Designing a minibinder for a GerMN domain

The surface this binder covers belongs to a GerMN domain-containing protein from Lachnospiraceae. Helices, strands and the N-terminal segment form a largely nonpolar patch with polar and charged residues around it. The binder meets it mainly with its fourth and fifth helices.

Target sequence: MAADVRILSFETTTAEGKATIELDFSSEFSSYVFSMGSTGEYYVIGSVCNTFLDAYDCEQIKITVEGQVLSAGHAEYPGYMSKFVE

Starting binder: QKSKKEIKREIKRIVREIIKERGLAKKLAKRKRKLTKKEILKLFPKEVAQVIILTILRFIHSHSGASMRMLNKMTKLFIKVVVEELKKAAQ

Co-folded model of the target and the binder:
């Protein structure tokens, strides 16, 4: 299941005056995240955001699935996200 | 509770499996020279992203009790291991 998730596009750019990642996943990402439940969804999205932002020294990230707003059944993630804070 | 060494070993195993499954060693090695972290991140962004996402998903799947605090501490380790293993695979 998770092994089928593919990166469709990955770009770094400037948006809102900030160093920005735009990351597009195949539909398997939404299916996997939905299967995790609401707590698992939060952990996956947070870990993905924080890891990519750290790896590329960016301030914000937008995640899409097949070019559409990331919606995983428990929440929507329509815009630029900053690092998740614990 | 697992030690930091045990966790790193598990992440390394996961990363190596992904690199093998995706055939990334051949792709990176065609440069015929040693690649730096900066070069890997800049020249192979989709490949790096692919390894990172699969590593995160497989790690979280095997650690159902993980907290956001634990996962935040793991971000640097994920990145370090992914870059190290990609550099090794490229040699």
């Amino acid at each position: 299941m998770a092994a089928d998730v593919r990166i469709l596009s990955f770009e770094t750019t400037t948006a809102e005056g900030k160093a920005t990642i735009e990351l597009d996943f195949s539909s398997e990402f939404s299916s996997y995240v939905f299967s995790m439940g609401s707590t698992g969804e939060y952990y996956v999205i947070g870990s993905v955001c924080n890891t990519f932002l750290d790896a590329y020294d960016c301030e914000q990230i937008k995640i899409t699935v097949e070019g559409q707003v990331l919606s995983a059944g428990h929440a929507e993630y329509p815009g630029y996200m900053s690092k998740f804070v614990e | 509770q697992k030690s930091k060494k045990e966790i790193k070993r598990e992440i390394k195993r996961i990363v190596r499996e992904i690199i093998k499954e995706r055939g990334l060693a051949k792709k990176l090695a065609k440069r015929k020279r040693k690649l730096t972290k900066k070069e890997i991140l800049k020249l192979f962004p989709k490949e790096v992203a692919q390894v990172i996402i699969l590593t995160i998903l497989r790690f979280i799947h095997s650690h159902s009790g993980a907290s956001m605090r634990m996962l935040n501490k793991m971000t640097k380790l994920f990145i370090k291991v992914v870059v190290e293993e990609l550099k090794k695979a490229a040699q």

All structures and outcomes here are computed predictions, unverified by measurement. Mutations are always in the binder, and each candidate is built from, and compared with, the best design so far.

1. Would Arg22Lys + Leu41Lys + Leu54Asp help or hurt predicted binding? Binder Arg22 and Leu54 contact target Ala3, while Leu41 meets target Tyr56. Neither, really. Lys22 has no lasting partner and Asp54 only grazes the target, but Lys41 stays against target Tyr56 and hydrogen-bonds to the Ala55 backbone, perhaps compensating.

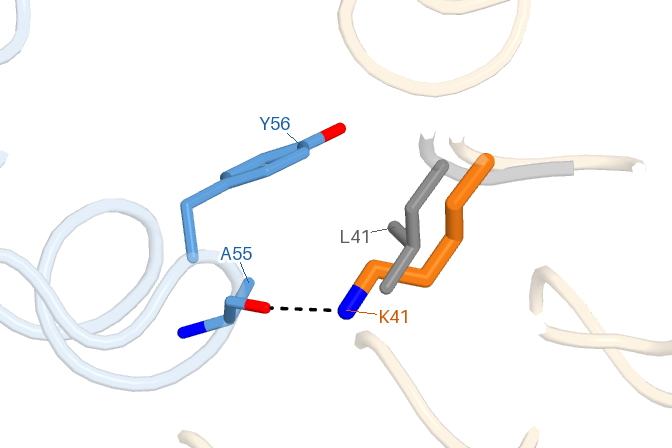
Leu41Lys beside target Ala55 and Tyr56, with the old side chain gray, the new one orange and target residues blue. These views use one predicted model apiece and draw its polar contacts as dashes; the discussion ignores those that don't recur across predictions.

2. Is Leu54Asn + Leu57Asn expected to enhance or reduce affinity? In helix 4, Leu54 touches target Ala3, and Leu57 lies among target Ala2, Val5, Tyr32 and Val44. It is expected to reduce it. Asn54 skims target Ala3, and Asn57 keeps only target Tyr32. Polar amides probably replace this nonpolar packing poorly.

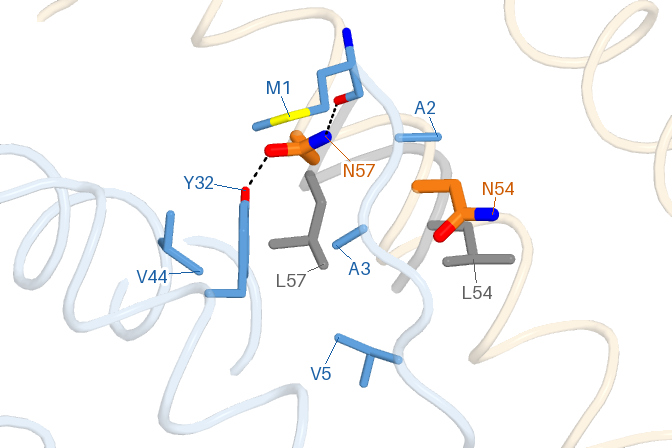
Leu54Asn + Leu57Asn with target Ala2, Ala3, Val5, Tyr32 and Val44.

3. Does modelled binding survive Gln50Glu + Arg69Glu + Leu71Gly intact? Gln50 hydrogen-bonds to the target backbone at Val5 and Ile7, Arg69 meets target Glu86, and Leu71 touches target Tyr43 and Ser47. Yes, intact. Glu50 forms a salt bridge with target Arg6, possibly offsetting the contacts that fade at the other mutated positions.

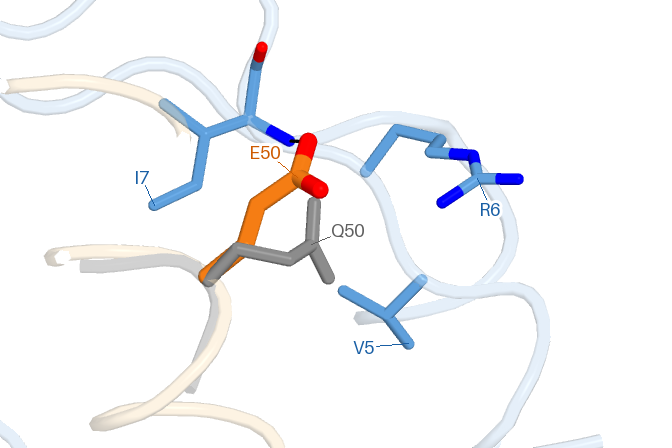
Gln50Glu with target Val5, Arg6 and Ile7.

4. Is the Arg22Glu + Leu57Ile candidate predicted to be a tighter or looser binder? Arg22, in helix 1, bonds to the backbone of target Ala3, and Leu57 occupies the patch around target Tyr32. Neither; it roughly matches the start. Glu22 pairs with target Arg6, while Ile57 retains target Ala2, Val5 and Tyr32, suggesting that another aliphatic residue can serve here.

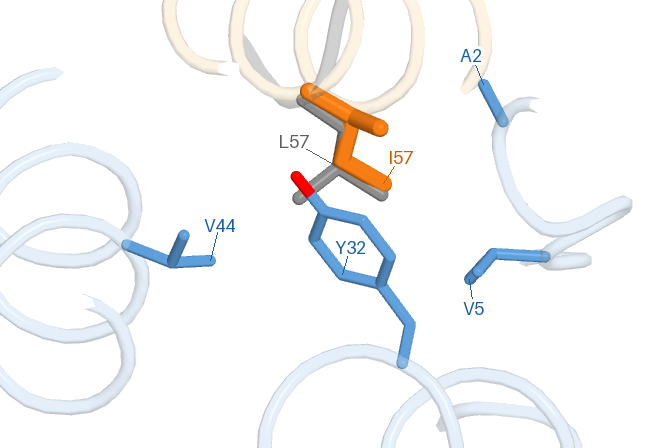
Leu57Ile with target Ala2, Val5, Tyr32 and Val44.

5. Is Leu54Ile + Leu71Asp a gain, a loss or neutral for predicted binding? Leu54 rests against target Ala3, and Leu71 against target Tyr43 and Ser47. Neutral. Ile54 makes only glancing contact, and Asp71 meets target Glu86. Along helix 5, binder Met68 loses packing while Arg69, Met70 and Asn72 find new partners, which may balance out.

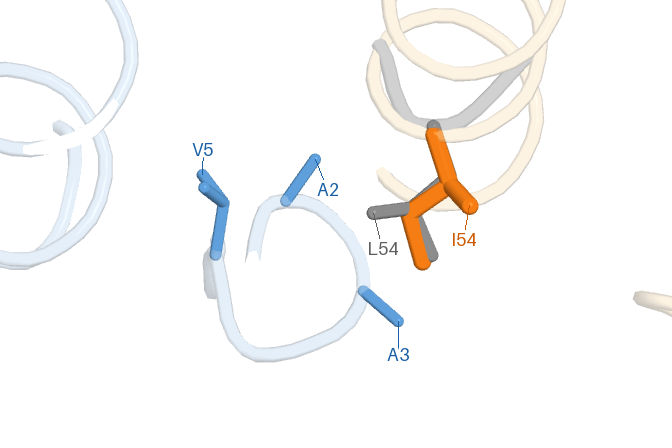
Leu54Ile with target Ala2, Ala3 and Val5.

6. Would Leu41Ile + Lys46Leu help or hurt the modelled interaction? The Leu41 backbone hydrogen-bonds to target Tyr56, while Lys46 touches target Ile7 and bonds to the Leu8 backbone. It would hurt. Ile41 still touches target Tyr56, and Leu46 moves to target Ser9 and Phe10, but the hydrogen bonds disappear, a possible source of the loss.

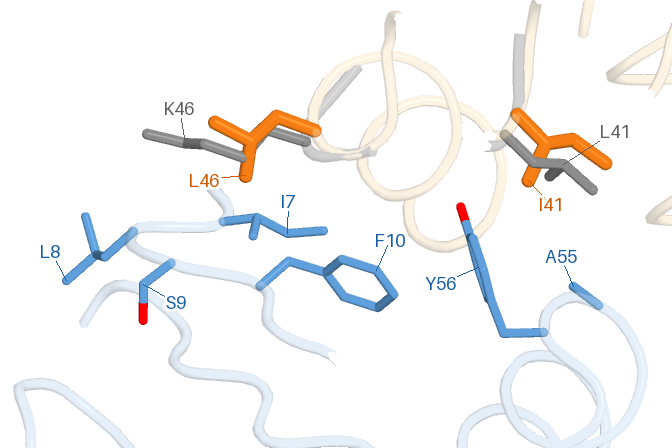
Leu41Ile + Lys46Leu with target Ile7, Leu8, Ser9, Phe10 and Tyr56.

7. Is Lys46Leu + Val48Pro expected to raise or lower affinity? Early in helix 4, Lys46 contacts target Ile7 and Leu8, while Val48 brushes target Tyr56. It is expected to do neither. Pro48 remains peripheral, and Leu46 reaches target Ser9 and Phe10, this time keeping Ile7. The lysine's hydrogen bond thus seems dispensable in this setting.

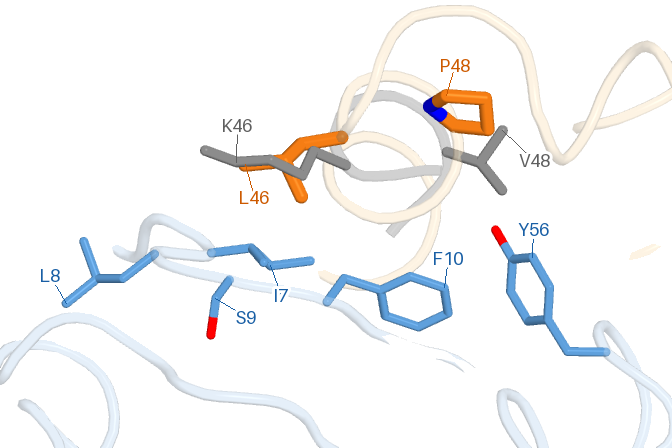
Lys46Leu + Val48Pro with target Ile7, Leu8, Ser9, Phe10 and Tyr56.

8. Does predicted binding withstand Leu54Asn + Thr75Ile? Leu54 touches target Ala3, while Thr75, in helix 5, lies against target Asn50 and Thr51 and hydrogen-bonds to Asp54. Yes, it holds steady. Ile75 keeps those neighbours through packing, and Asn54 bonds to the target backbone. Tolerance of Asn54 here hints that Leu57Asn is the costlier mutation in candidate 2.

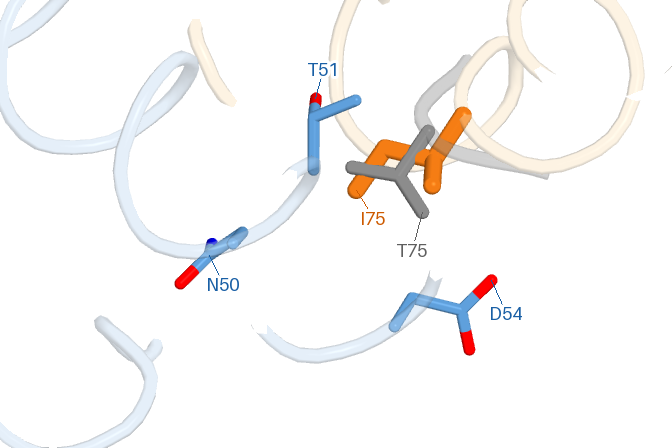
Thr75Ile with target Asn50, Thr51 and Asp54.

9. Is Asn72Val + Phe78Asn predicted to bind more tightly or more loosely? In helix 5, Asn72 hydrogen-bonds to target Asn50, and Phe78 skims target Ser47 and Thr51. More loosely. Val72 touches target Glu86 instead, Asn78 disengages, and binder Thr75 loses packing. Together the mutations may seat this helix less well.

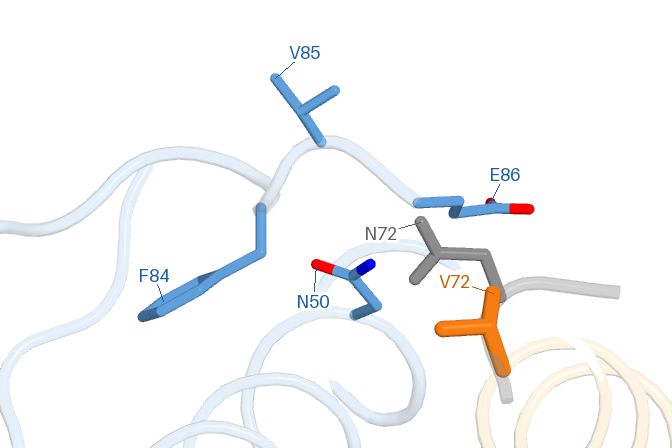
Asn72Val with target Asn50, Phe84, Val85 and Glu86.

10. Does Arg22Met + Phe78Leu count as gain, loss or neutral for computed binding? Arg22 bonds to the backbone of target Ala3, and Phe78 lightly contacts target Ser47 and Thr51. Neutral. Met22 loses touch, while Leu78 settles against target Thr51. Binder Asn72 also loses its hydrogen bond, so that bond alone probably does not explain candidate 9.

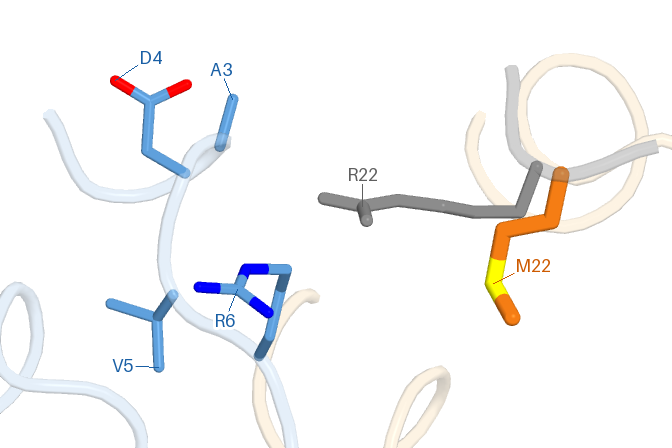
Arg22Met with target Ala3, Asp4, Val5 and Arg6.

11. Would Gln50Glu + Ile53Leu + Thr75Ile help or hurt predicted binding? Gln50 runs along target Val5 to Ile7, Ile53 sits among target Ile7, Phe25, Phe29 and Val48, and Thr75 bonds to target Asp54. It would help, and all three mutations carry forward. Glu50 forms a salt bridge with target Arg6, Leu53 additionally reaches target Val5 and Phe52, and Ile75 lies against target Asn50, Thr51 and Asp54. Since Glu50 and Ile75 appear in neutral candidates, a better hydrophobic fit by Leu53 is plausible, though no candidate isolates it.

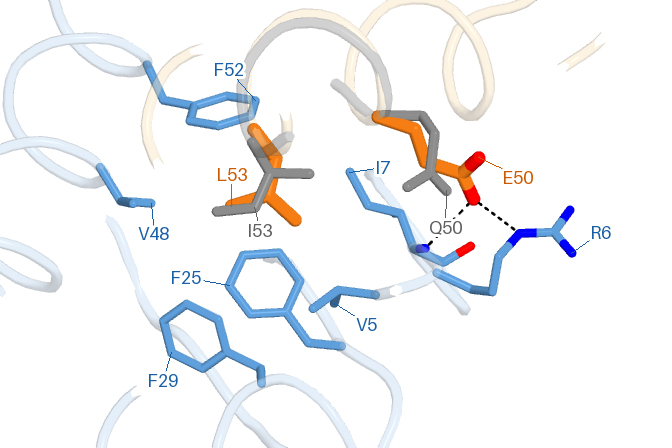
Gln50Glu + Ile53Leu with target Val5, Arg6, Ile7, Phe25, Phe29, Val48 and Phe52.

12. Is Arg22Asn + Leu71Gln expected to enhance or reduce affinity? In the best design so far, Arg22 forms a salt bridge with target Asp4, bonds to the Val5 backbone and lies against Arg6; binder Leu71 touches target Tyr43. Neither is expected. Asn22 disengages, and Gln71 only brushes the surface. Relief of repulsion from target Arg6 may offset the lost bonds.

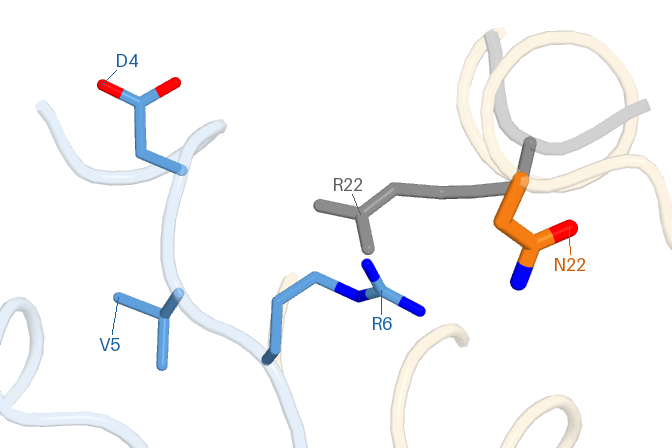
Arg22Asn with target Asp4, Val5 and Arg6.

13. Does modelled binding survive Leu54Asn + Leu71Gln? Leu54 now only grazes target Ala3 and Val5, and Leu71 leans on target Tyr43. Yes, essentially unchanged. Asn54 hydrogen-bonds to the target backbone at Asp4 and Val5, while Gln71 skims target Ser47. Bonds at the rim may add little because they replace bonds to water.

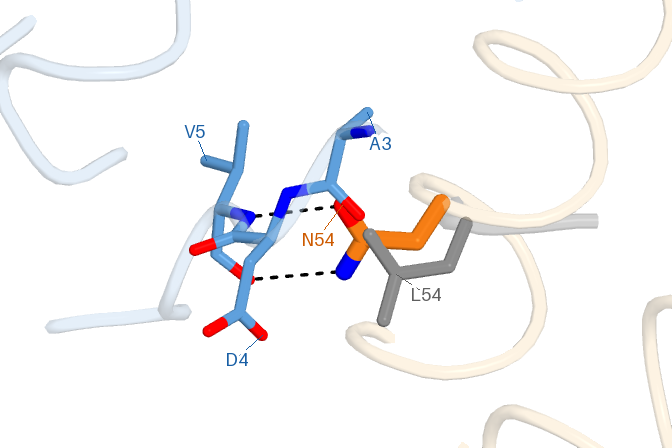
Leu54Asn with target Ala3, Asp4 and Val5.

14. Is Arg22Leu + Ile60Asp + Ile75Leu a tighter or looser binder in the prediction? Arg22 contacts target Asp4 to Arg6, Ile60 meets target Val44, and Ile75 covers target Asn50, Thr51 and Asp54. Looser. Leu22 loses contact, Asp60 scarcely reaches the surface, and Leu75 gives up target Asp54. Placing a charge beside nonpolar target Met36 and Val44 is a likely cost, though the other mutations may contribute.

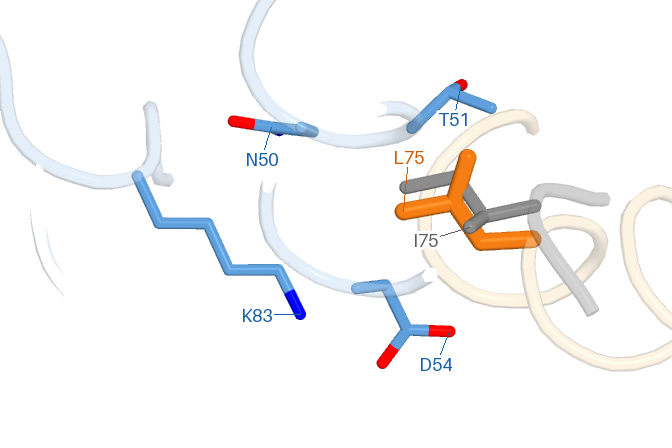
Ile75Leu with target Asn50, Thr51, Asp54 and Lys83.

15. Is Arg22Gln + Arg69Gln + Lys76Arg a gain, a loss or neutral for expected affinity? The original residues form salt bridges with target Asp4, Glu86 and Asp54, respectively. Neutral. Gln22 has no stable partner, Gln69 holds target Glu86 through packing and its own backbone, and Arg76 preserves its bridge. The lost charge pairs appear to matter little.

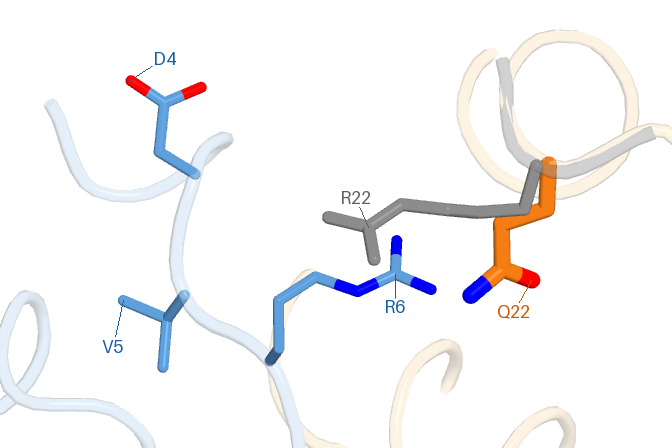
Arg22Gln with target Asp4, Val5 and Arg6.

16. Would Arg22Gln + Glu50Asp + Ala66Pro help or hurt computed binding? Arg22 pairs with target Asp4, Glu50 engages target Arg6 and the Ile7 backbone, and loop residue Ala66 brushes target Tyr43. It would hurt. Gln22 disengages, Pro66 stays marginal, and Asp50 loses the salt bridge and hydrogen bond. Binder Leu53 and Leu57 also leave target Phe29. Aspartate keeps the charge but is probably too short, although an effect of the proline cannot be excluded.

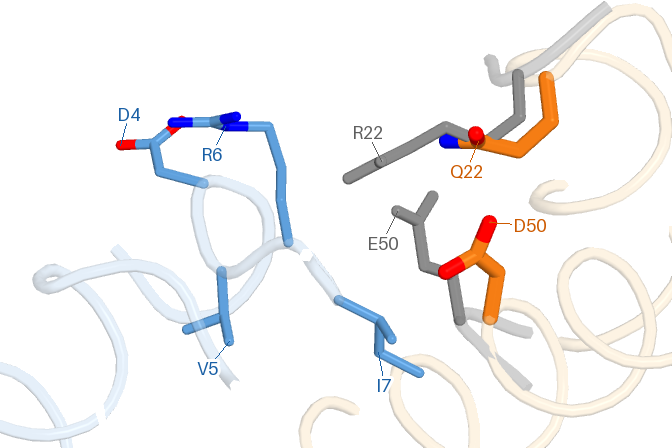
Arg22Gln + Glu50Asp with target Asp4, Val5, Arg6 and Ile7.

17. Is Arg22Met + Ala49Met + Glu50Val expected to raise or lower affinity? Arg22 and Glu50 hold the target segment around Arg6, and Ala49 sits against target Phe10 and Phe52. It is expected to lower it greatly. The binder shifts: Met22 makes no lasting contact, Met49 grazes target Thr51, Ala55 and Tyr56, and Val50 lands on target Phe25 and Phe52. Extra bulk at position 49 and the lost polar anchor at 50 may together displace helix 4.

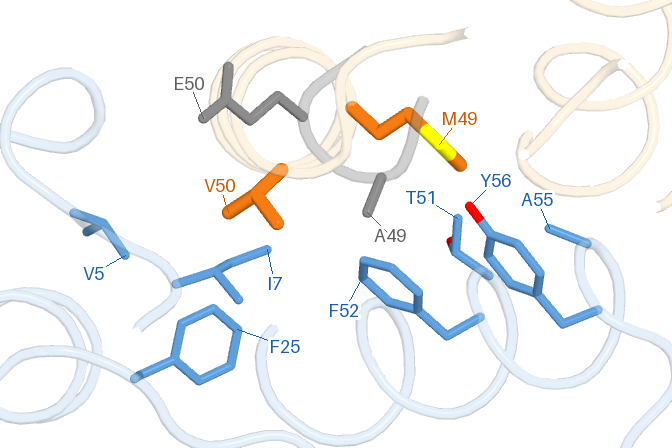
Ala49Met + Glu50Val, with the old binder laid onto the new pose, beside target Ile7, Phe25, Thr51, Phe52, Ala55 and Tyr56.

18. Does predicted binding survive Leu41Gln + Ile60Val + Arg69His intact? The original residues contact target Tyr56, Val44 and Glu86, respectively. No, it weakens. Gln41 leaves the surface and His69 lacks the salt bridge, although Val60 keeps target Val44 and adds Met36. Binder Ile52 also loses target Tyr56, so several small losses may accumulate.

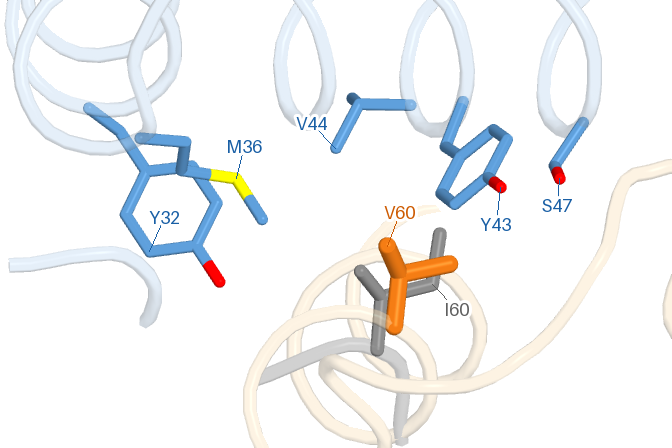
Ile60Val with target Tyr32, Met36, Tyr43, Val44 and Ser47.

19. Is Ile7Val + Ile52Arg predicted to bind more tightly or more loosely? Binder Ile7, in helix 1, has no regular target partner, while binder Ile52 rests against target Phe52 and Tyr56. More tightly, and both mutations are kept. Val7 remains outside the interface. Arg52 still touches target Phe52 and now hydrogen-bonds to Tyr56. Its nonpolar stem and polar tip may suit this aromatic edge, but an indirect contribution from Val7 remains possible.

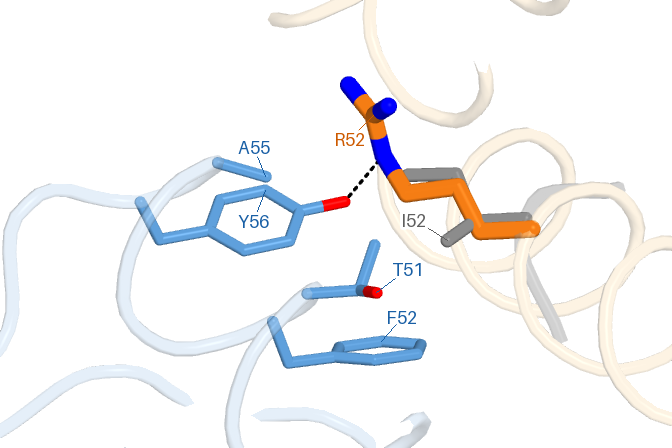
Ile52Arg with target Thr51, Phe52, Ala55 and Tyr56.

The best design overall is candidate 19, which carries Ile7Val + Gln50Glu + Ile52Arg + Ile53Leu + Thr75Ile. It is predicted to bind better than the start, and its interface is modelled with confidence.

Final sequence: QKSKKEVKREIKRIVREIIKERGLAKKLAKRKRKLTKKEILKLFPKEVAEVRLLTILRFIHSHSGASMRMLNKMIKLFIKVVVEELKKAAQ

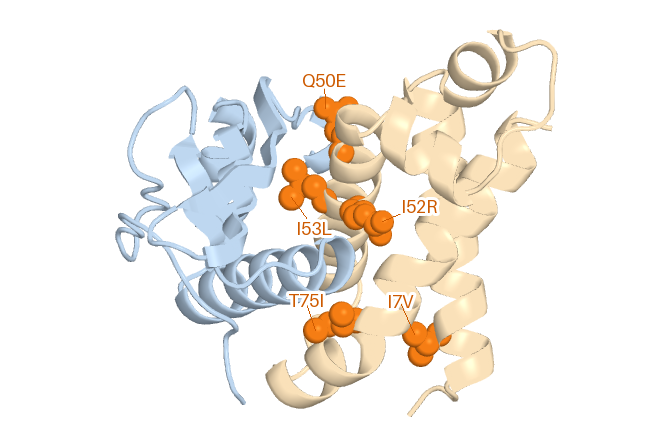
The final complex, with the target pale blue, the binder pale orange and side chains that differ from the start as orange spheres.

The predictions favor a nonpolar face on binder helix 4: small Ala49 against target Phe10 and Phe52, Leu53 among target Ile7, Phe25, Phe29 and Val48, and aliphatic residues at binder positions 56, 57 and 60. Beside this face they favor long polar side chains, with Glu50 reaching target Arg6 and the Ile7 backbone, and Arg52 reaching target Tyr56. On helix 5, binder Met68, Ile75 and Ile79 extend the packing, and Asn72 bonds to target Asn50. Binder positions 22, 54, 69 and 71 accept varied chemistry.

Because every candidate combines mutations, the warnings are inferences too. The predictions disfavor polar replacements at binder positions 57 and 60, a shorter acid at 50, changing Asn72 and Phe78 to valine and asparagine together, and above all a bulky residue at 49 combined with a nonpolar one at 50.